# Reshaping an antibody interface with PrtN

The target is the pyocin activator protein PrtN from Alphaproteobacteria.

Target sequence: MLIREIEKFLRRYDMPVTKFGRLAAHDPRFVLDLRMGRIPRENTRKKVEHFMNKYAETEAGKECAQ

Starting antibody Fv, with each chain numbered sequentially: VH: QVQLQQSGAEVMKPGASVKISCKGTGYKETVIVFEWVKQRPGHGLERIGEIELAVGVANYNEKFRGKATFTADKSSKTAYMQLSSLTSEDSAVYYCARDGIGTDYKDYWGQGTSVTVSS VL: DVLMTQTPLSLPVSLGDQASISCRSSQSLLYSNVTDFLEWYLQKPGQSPKLLIYKASTRDSGVPDRFSGSGSGTDFTLKISRVEAEDLGVYYCFQGFNSPLTFGGGTKLEIK

This is the structural model for those sequences.
């Protein structure tokens, strides 16, 4: 579930996987490890979801202003 | 045409704080990460950390936690780094760099800001 | 921390020579047998660093094809087929795979 939402986010915003990992989870390997089947800790999952939501709010506002 | 313009050289006393700026021009995007890199005289490059301007997320190399503090002004595309409790070990040239659009490598660099800490 | 070791520390050359610079990582930078998260930067005298190569072997836009990157995993090489005066300076490798993200110690390319 989380990995599917992340993949949609990466495609929408053209964000490299290592950059996402650094920004969302302080770990450049985060997405790569999830793709390998690793299960994130609950606190990490919440932090990553929060980042994606905040980021989308910022980009959505900018897109609407265009 | 992308340019990163850093603030001028600083001569500081031990124990003081200094704030360095890095202003980006020549691009419209606000989804940009600014990275900070330290270079002591006769030494190599050392990455301090980064700040993402849209959300304001900052990441620090643990070595610099408590030493460096990143802030940003999204509307002016300006990143700031404050160095606190300066010592002679903080004497260096400090670079800002940005990631490319859709990339995570440092495609543009500022000219550097020299900080000299002397008693 | 991932230690990035460059050799040699100093590489004296004549103009027109081939130059070869090594970078070794204490941990593999290769993801899924496809992508190495390794970059090369050149810092010319009195200038800020500039990107040459990313993902171990892909040249940045505008970088002359006499620069080539190779290697994978833990061992990487930057080659310059015919050194020109504007190639002189310090070369740094950089890994973007493990926190903290780290540079190599640098290799100074200089005239004999």
């Amino acid at each position: 579930m989380l990995i599917r939402e992340i993949e949609k986010f990466l495609r929408r915003y053209d964000m490299p996987v290592t950059k996402f990992g650094r920004l969302a989870a302080h770990d450049p390997r985060f997405v790569l490890d999830l793709r390998m089947g690793r299960i994130p800790r609950e606190n990490t999952r919440k932090k990553v979801e929060h980042f994606m939501n905040k980021y989308a709010e910022t980009e959505a506002g900018k897109e609407c202003a265009q | 045409q992308v340019q990163l313009q850093q603030s001028g050289a600083e001569v500081m006393k031990p124990g003081a704080s200094v704030k360095i700026s890095c202003k980006g021009t020549g691009y419209k995007e606000t989804v940009i990460v600014f990275e900070w890199v330290k270079q002591r005289p006769g030494h190599g490059l050392e990455r301090i950390g980064e700040i993402e301007l849209a959300v304001g997320v900052a990441n620090y190399n643990e070595k610099f936690r408590g030493k460096a503090t990143f802030t940003a002004d999204k509307s002016s595309k300006t990143a700031y780094m404050q160095l606190s409790s300066l010592t002679s070990e903080d004497s260096a040239v400090y670079y800002c760099a940005r990631d490319g659009i859709g990339t995570d490598y440092k495609d543009y660099w500022g000219q550097g800001t020299s900080v000299t800490v002397s008693s | 921390d991932v230690l990035m070791t460059q050799t040699p520390l100093s590489l004296p050359v004549s103009l027109g020579d081939q130059a070869s610079i090594s970078c070794r990582s204490s941990q593999s930078l290769l993801y899924s047998n496809v992508t190495d998260f390794l970059e090369w930067y050149l810092q010319k005298p009195g200038q800020s660093p500039k990107l040459l190569i990313y993902k171990a072997s892909t040249r940045d836009s505008g970088v002359p094809d006499r620069f080539s990157g190779s290697g994978s995993g833990t061992d990487f090489t930057l080659k310059i087929s015919r050194v020109e005066a504007e190639d002189l300076g310090v070369y740094y490798c950089f890994q973007g795979f493990n926190s903290p993200l780290t540079f190599g110690g640098g290799t100074k390319l200089e005239i004999k």

All structures and shifts in binding described here are computed predictions, not measurements.

## Around target Arg22 and Lys19

Step 1 puts tyrosine in place of heavy Glu50, histidine in place of heavy Ala58 and leucine in place of light Tyr31. The variant ranks far worse than the starting design, which remains the reference, meaning the best design so far. Glu50, in CDR-H2, forms a salt bridge with target Arg22 that neutral tyrosine cannot make. Ala58 grazes target His26, and Tyr31, in CDR-L1, rests against target Leu32. The variant has no reliable modelled complex, so blaming the lost charge is an inference.

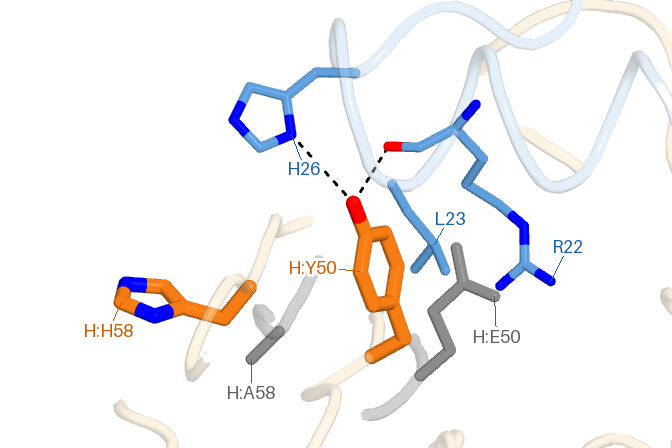
Tyrosine and histidine replace heavy Glu50 and Ala58 near target Arg22 and His26, with old side chains gray, new ones orange and target residues blue. These views use one predicted model apiece and draw its polar contacts as dashes; only those that persist from model to model count as bonds in the text.

Step 2 tries lysine in place of heavy Glu50, glutamate in place of heavy Asp104, phenylalanine in place of light Tyr31 and tryptophan in place of light Phe37. Predicted binding is much weaker, and the placement is uncertain. In the reference, Asp104 of CDR-H3 also pairs with target Arg22 and hydrogen-bonds to target Thr18, which Phe37 contacts. Lysine would bring a repelling charge toward that arginine.

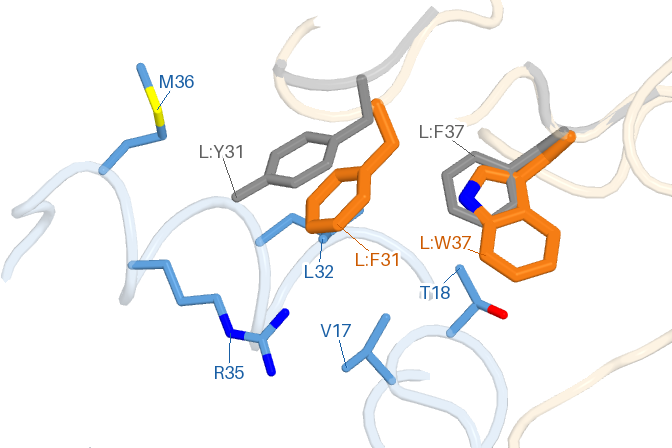
Phenylalanine and tryptophan replace light Tyr31 and Phe37, overlaid on the reference near target Thr18 and Leu32.

Step 3 has tyrosine in place of heavy Glu50, tryptophan in place of heavy Asp99, phenylalanine in place of heavy Thr103 and isoleucine in place of light Phe97. It ranks far worse, without a trustworthy structure. Bulky rings replace two acids, including Asp99 of CDR-H3, which bridges target Lys19 and Arg22. Thr103's backbone bond to Lys19 and Phe97's CDR-L3 contacts with target Arg29 and Leu32 may also suffer.

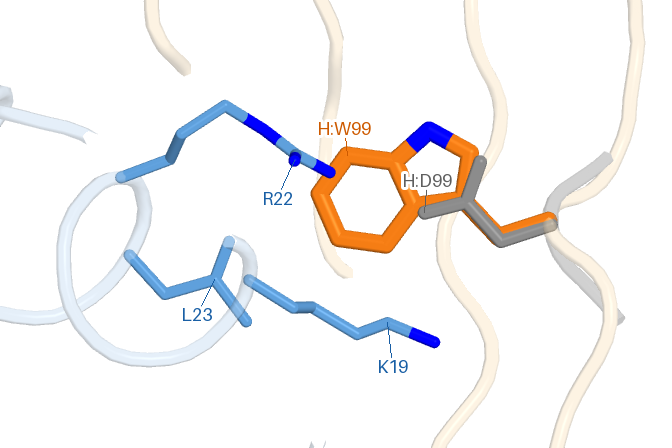
Tryptophan replaces heavy Asp99, overlaid on the reference near target Lys19 and Arg22.

Step 4 uses serine in place of heavy Asp99, asparagine in place of heavy Asp104, phenylalanine in place of light Tyr31 and isoleucine in place of light Phe97. This is predicted to impair binding severely. The new contacts are unresolved, but neither serine nor asparagine can form a salt bridge, which suggests that polarity alone is not enough.

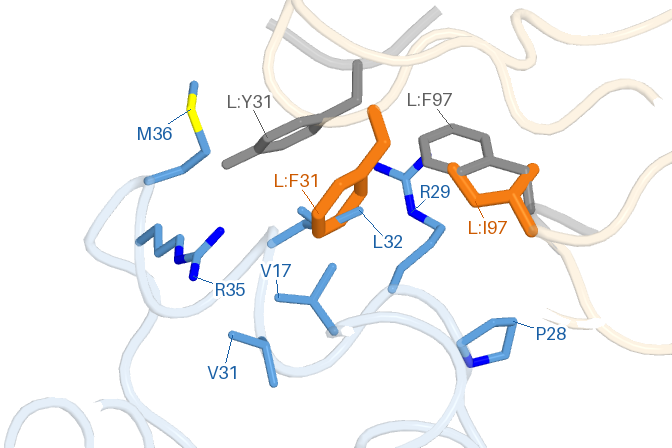
Phenylalanine and isoleucine replace light Tyr31 and Phe97, overlaid on the reference near target Arg29 and Leu32.

Step 5 sets arginine in place of heavy Glu50, glutamate in place of heavy Asp104, tyrosine in place of light Phe37 and phenylalanine in place of light Gly96. The result ranks far worse and cannot be placed with confidence. Arginine probably repels target Arg22, and a ring may crowd the spot where Gly96 skims target Thr18 and Pro28.

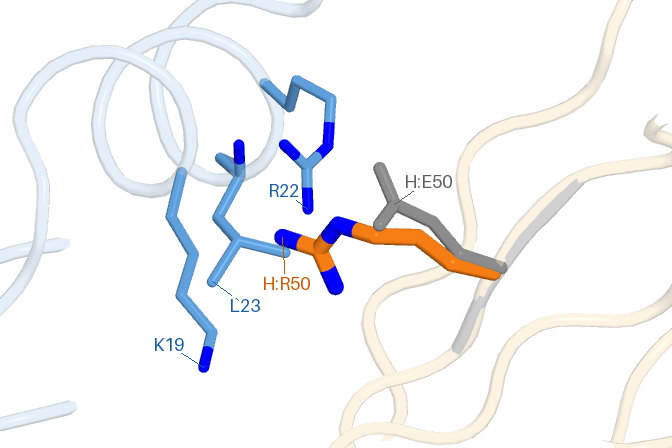
Arginine replaces heavy Glu50, overlaid on the reference near target Lys19 and Arg22.

Step 6 pairs tyrosine in place of heavy Asp104 with isoleucine in place of light Tyr31. The variant is predicted to bind far more weakly. No dependable structure emerges, though losing an acid beside target Arg22 is a plausible cause, as is altered packing at target Leu32.

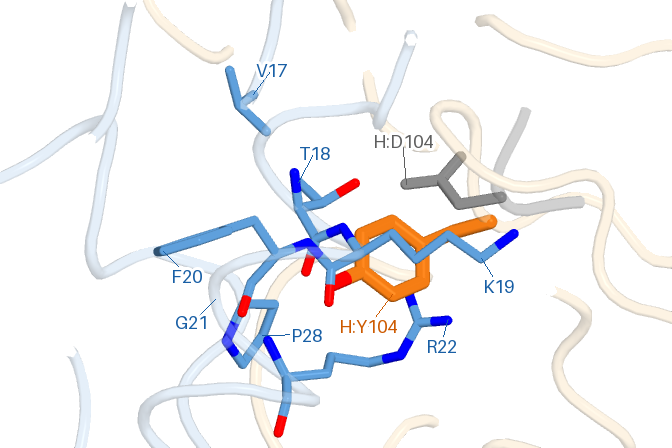
Tyrosine replaces heavy Asp104, overlaid on the reference near target Thr18, Lys19 and Arg22.

## The rim near target Asp14

Step 7 puts tyrosine in place of heavy Glu29 and lysine in place of heavy Gly102. The pair is predicted to improve binding and becomes the reference. In CDR-H1, Glu29 has no steady partner, whereas tyrosine brushes target Ala60 and Glu63. In CDR-H3, lysine lies against target Asp14, which glycine only grazes. Both changes may suit these acidic surroundings. Meanwhile, heavy Asp104 gains a hydrogen bond to the backbone of target Lys19, and heavy Thr103 loses its bond to that residue.

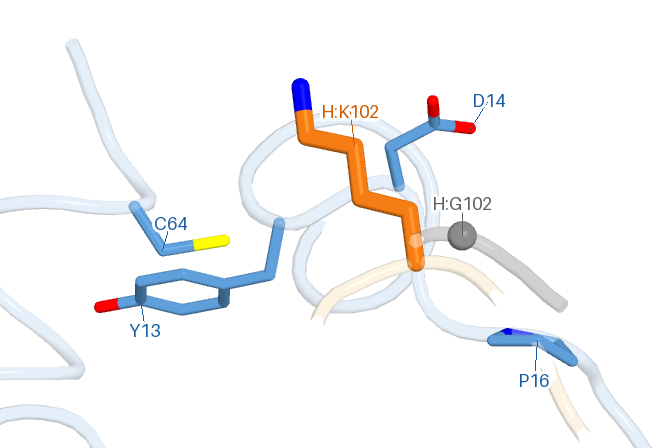
Lysine replaces heavy Gly102 near target Asp14 and Pro16.

Step 8 tries lysine in place of heavy Asn59, alanine in place of heavy Gly100, leucine in place of heavy Lys102 and tyrosine in place of light Phe97. It ranks far worse than the new reference, and its geometry is uncertain. The changes put several contacts at risk: Asn59's hydrogen bonds to target His26 and the Arg22 backbone, Gly100's backbone bond to target Lys19, and Lys102's contact with target Asp14.

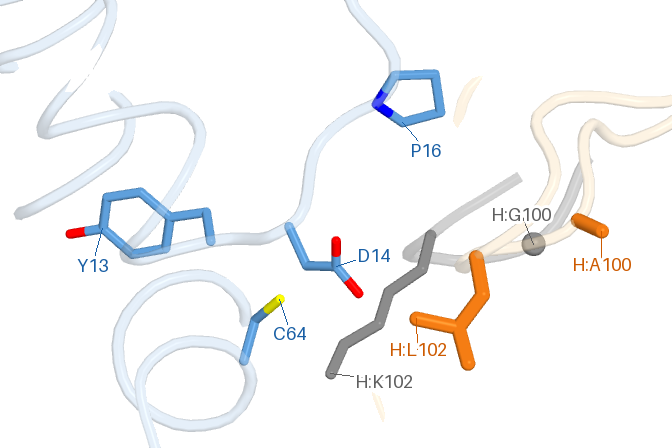
Leucine and alanine replace heavy Lys102 and Gly100, overlaid on the reference near target Asp14 and Pro16.

## The patch around target Phe51

Step 9 brings histidine in place of heavy Val31, leucine in place of heavy Val55 and leucine in place of light Phe97. Predicted binding tightens, and all three are carried forward. Histidine keeps target Tyr55 as a neighbor and trades Ala60 for Thr58. Leu55, in CDR-H2, meets target Phe51, Lys54 and Tyr55 just as valine does, perhaps filling the space better.

Light Leu97 keeps target Arg29 but gives up Leu32, while light Asn98 gains a hydrogen bond to Arg29. Heavy Thr103 recovers its bond to target Lys19, as heavy Asp104 loses its own along with its contact with target Pro16. No single change can take the credit.

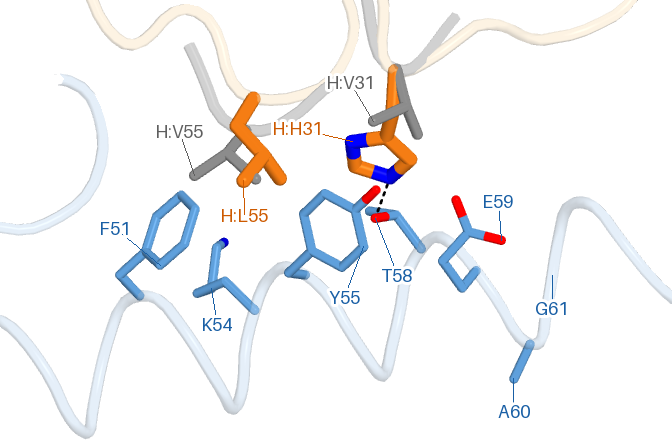
Leucine and histidine replace heavy Val55 and Val31 near target Phe51, Tyr55 and Thr58.

Step 10 has proline in place of heavy Glu50, arginine in place of heavy Leu55, glutamine in place of light Tyr31 and histidine in place of light Leu101. Binding is predicted to be far weaker, with no convincing complex. Proline removes a salt bridge to target Arg22, and arginine brings charge to an aromatic patch. The light changes put polar groups near target Leu32 and Arg22. Any of these could contribute.

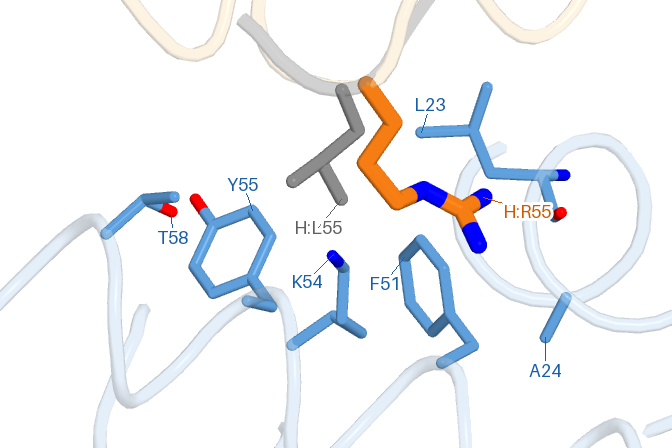
Arginine replaces heavy Leu55, overlaid on the reference near target Phe51, Lys54 and Tyr55.

Step 11 uses glutamate in place of heavy Ala54, isoleucine in place of heavy Val57, threonine in place of light Tyr31 and tyrosine in place of light Asn98. This design ranks better and takes over as the reference. Glutamate reaches target Thr58, where alanine has no steady contact. Isoleucine spans target Leu23 and Phe51, while valine in the preceding reference meets only Leu23.

Threonine keeps the contact with target Leu32, and tyrosine adds packing to the hydrogen bond with target Arg29. Heavy Asp104 regains target Pro16 and the Lys19 backbone, although heavy Leu55 loses target Lys54. Broader packing overall may explain the gain.

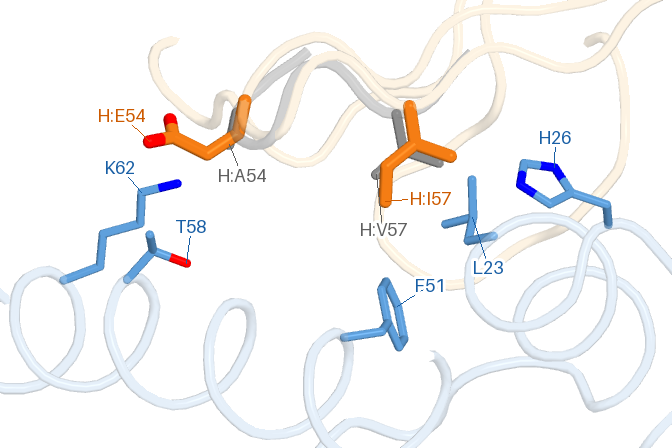
Isoleucine and glutamate replace heavy Val57 and Ala54 near target Leu23, Phe51 and Thr58.

## Around target Thr18 and Leu32

Step 12 puts lysine in place of heavy Ile101 and tyrosine in place of light Phe37. Predicted binding is about the same, so the reference stays. Isoleucine only brushes target Lys19, lysine finds no lasting partner, and either ring rests on target Thr18. Heavy His31 gains contacts with target Lys19 and Thr58, while heavy Tyr29 loses a hydrogen bond to target Glu59.

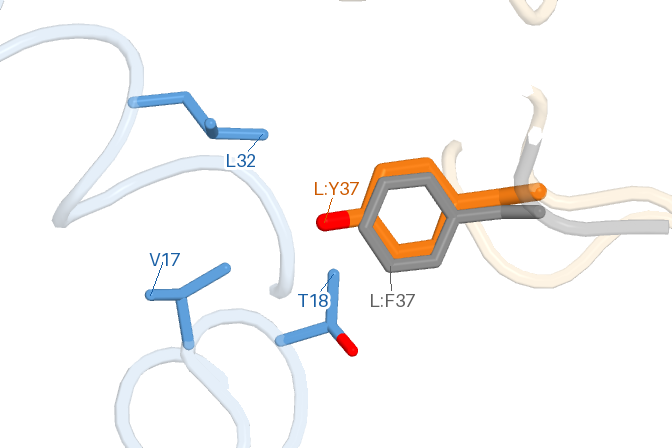
Tyrosine replaces light Phe37 near target Val17, Thr18 and Leu32.

Step 13 tries aspartate in place of both heavy Glu50 and heavy Lys102, tyrosine in place of heavy Asp104 and isoleucine in place of light Leu97. The variant ranks far worse. Asp50 still bridges target Arg22, and isoleucine adds a contact with target Leu32. However, Asp102 faces the like charge of target Asp14, and Tyr104 retains only target Pro16, forfeiting the salt bridge and hydrogen bonds. These are the likeliest costs. Heavy Asp99 also switches from target Lys19 to Arg22.

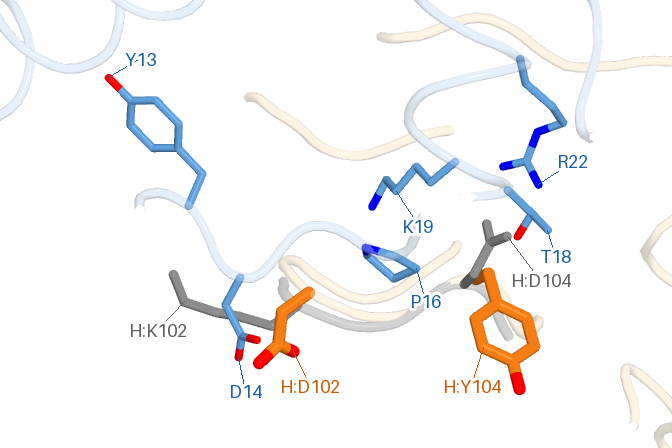
Tyrosine and aspartate replace heavy Asp104 and Lys102 near target Asp14, Pro16 and Arg22.

Step 14 sets aspartate in place of heavy Glu52, isoleucine in place of heavy Leu55, glutamate in place of heavy Asp104 and histidine in place of light Leu101. Together they are predicted to impair binding greatly. Glu104 keeps the hydrogen bonds but loses the salt bridge to target Arg22, suggesting that length matters as well as charge. Asp52 and His101 barely reach target Leu23 and Arg22, respectively, where their predecessors pack. Ile55 picks up target Lys54, but heavy Tyr29 loses its bonds to target Tyr55 and Glu59.

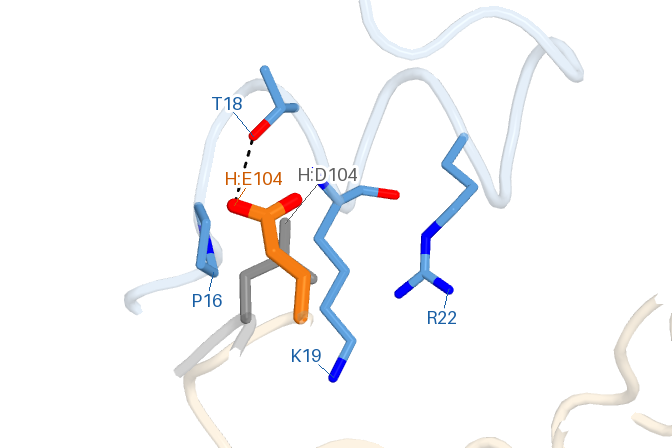
Glutamate replaces heavy Asp104 near target Thr18, Lys19 and Arg22.

Step 15 has isoleucine in place of both heavy Ala58 and heavy Asp99, with serine in place of light Thr31. It is predicted to bind much more weakly, and its placement is unreliable. Isoleucine cannot reproduce Asp99's salt bridge to target Lys19, and serine offers target Leu32 less surface, so both may be costly.

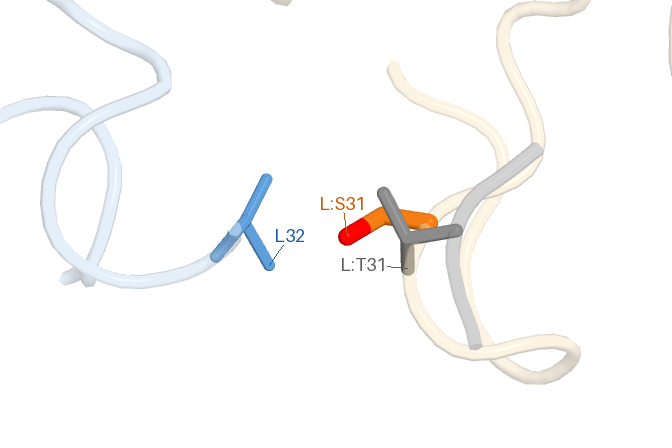
Serine replaces light Thr31, overlaid on the reference near target Leu32.

Step 16 uses threonine in place of heavy Lys28, glycine in place of light Val34 and tyrosine in place of light Phe37. The variant ranks about level with the reference, which is kept. The first two positions make no steady target contact before or after, and tyrosine preserves the packing against target Thr18. Heavy Tyr29 again loses its bond to target Glu59.

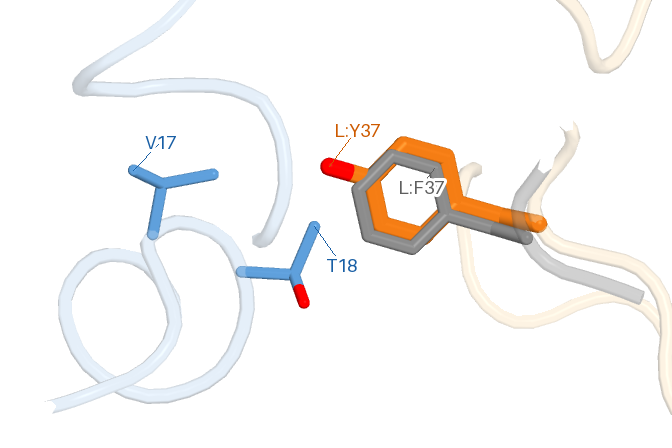
Tyrosine replaces light Phe37 near target Val17 and Thr18.

## The interface as a whole

The best design comes from step 11 and also carries the changes of steps 7 and 9. It is predicted to bind far more tightly than the start, with a confidently modelled interface.

Final sequence: VH: QVQLQQSGAEVMKPGASVKISCKGTGYKYTHIVFEWVKQRPGHGLERIGEIELELGIANYNEKFRGKATFTADKSSKTAYMQLSSLTSEDSAVYYCARDGIKTDYKDYWGQGTSVTVSS VL: DVLMTQTPLSLPVSLGDQASISCRSSQSLLTSNVTDFLEWYLQKPGQSPKLLIYKASTRDSGVPDRFSGSGSGTDFTLKISRVEAEDLGVYYCFQGLYSPLTFGGGTKLEIK

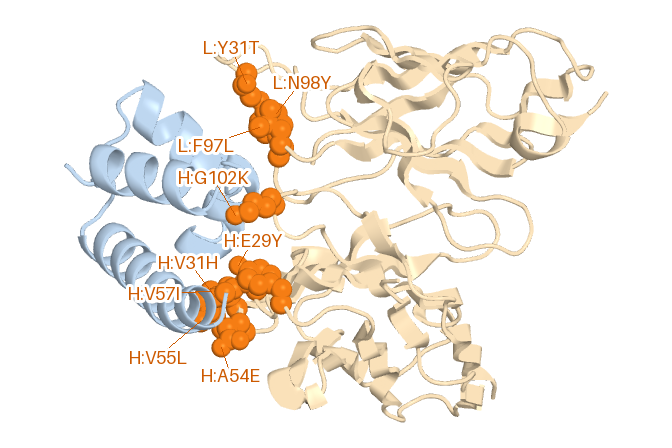
The final complex shows the target in pale blue and the binder in pale orange, with side chains that differ from the start as orange spheres.

The predictions favor an acidic center, with heavy Glu50 and Asp104 pairing with target Arg22 and heavy Asp99 with target Lys19. Every variant that alters one of these acids ranks far worse, although other changes always accompany it. Beside them, heavy Asn59 supplies hydrogen bonds to target His26 and the Arg22 backbone.

Around that center, the favored combination has aliphatic side chains at heavy 55 and 57 against target Leu23, Phe51 and Tyr55, and lysine at heavy 102 beside target Asp14. Heavy Tyr29, heavy His31 and light Tyr98 offer rings that both pack and hydrogen-bond, the last with target Arg29. Light 37 appears to accept phenylalanine or tyrosine.

The predictions argue against neutralizing or reversing the central acids, lengthening heavy Asp104, or placing an acid next to target Asp14.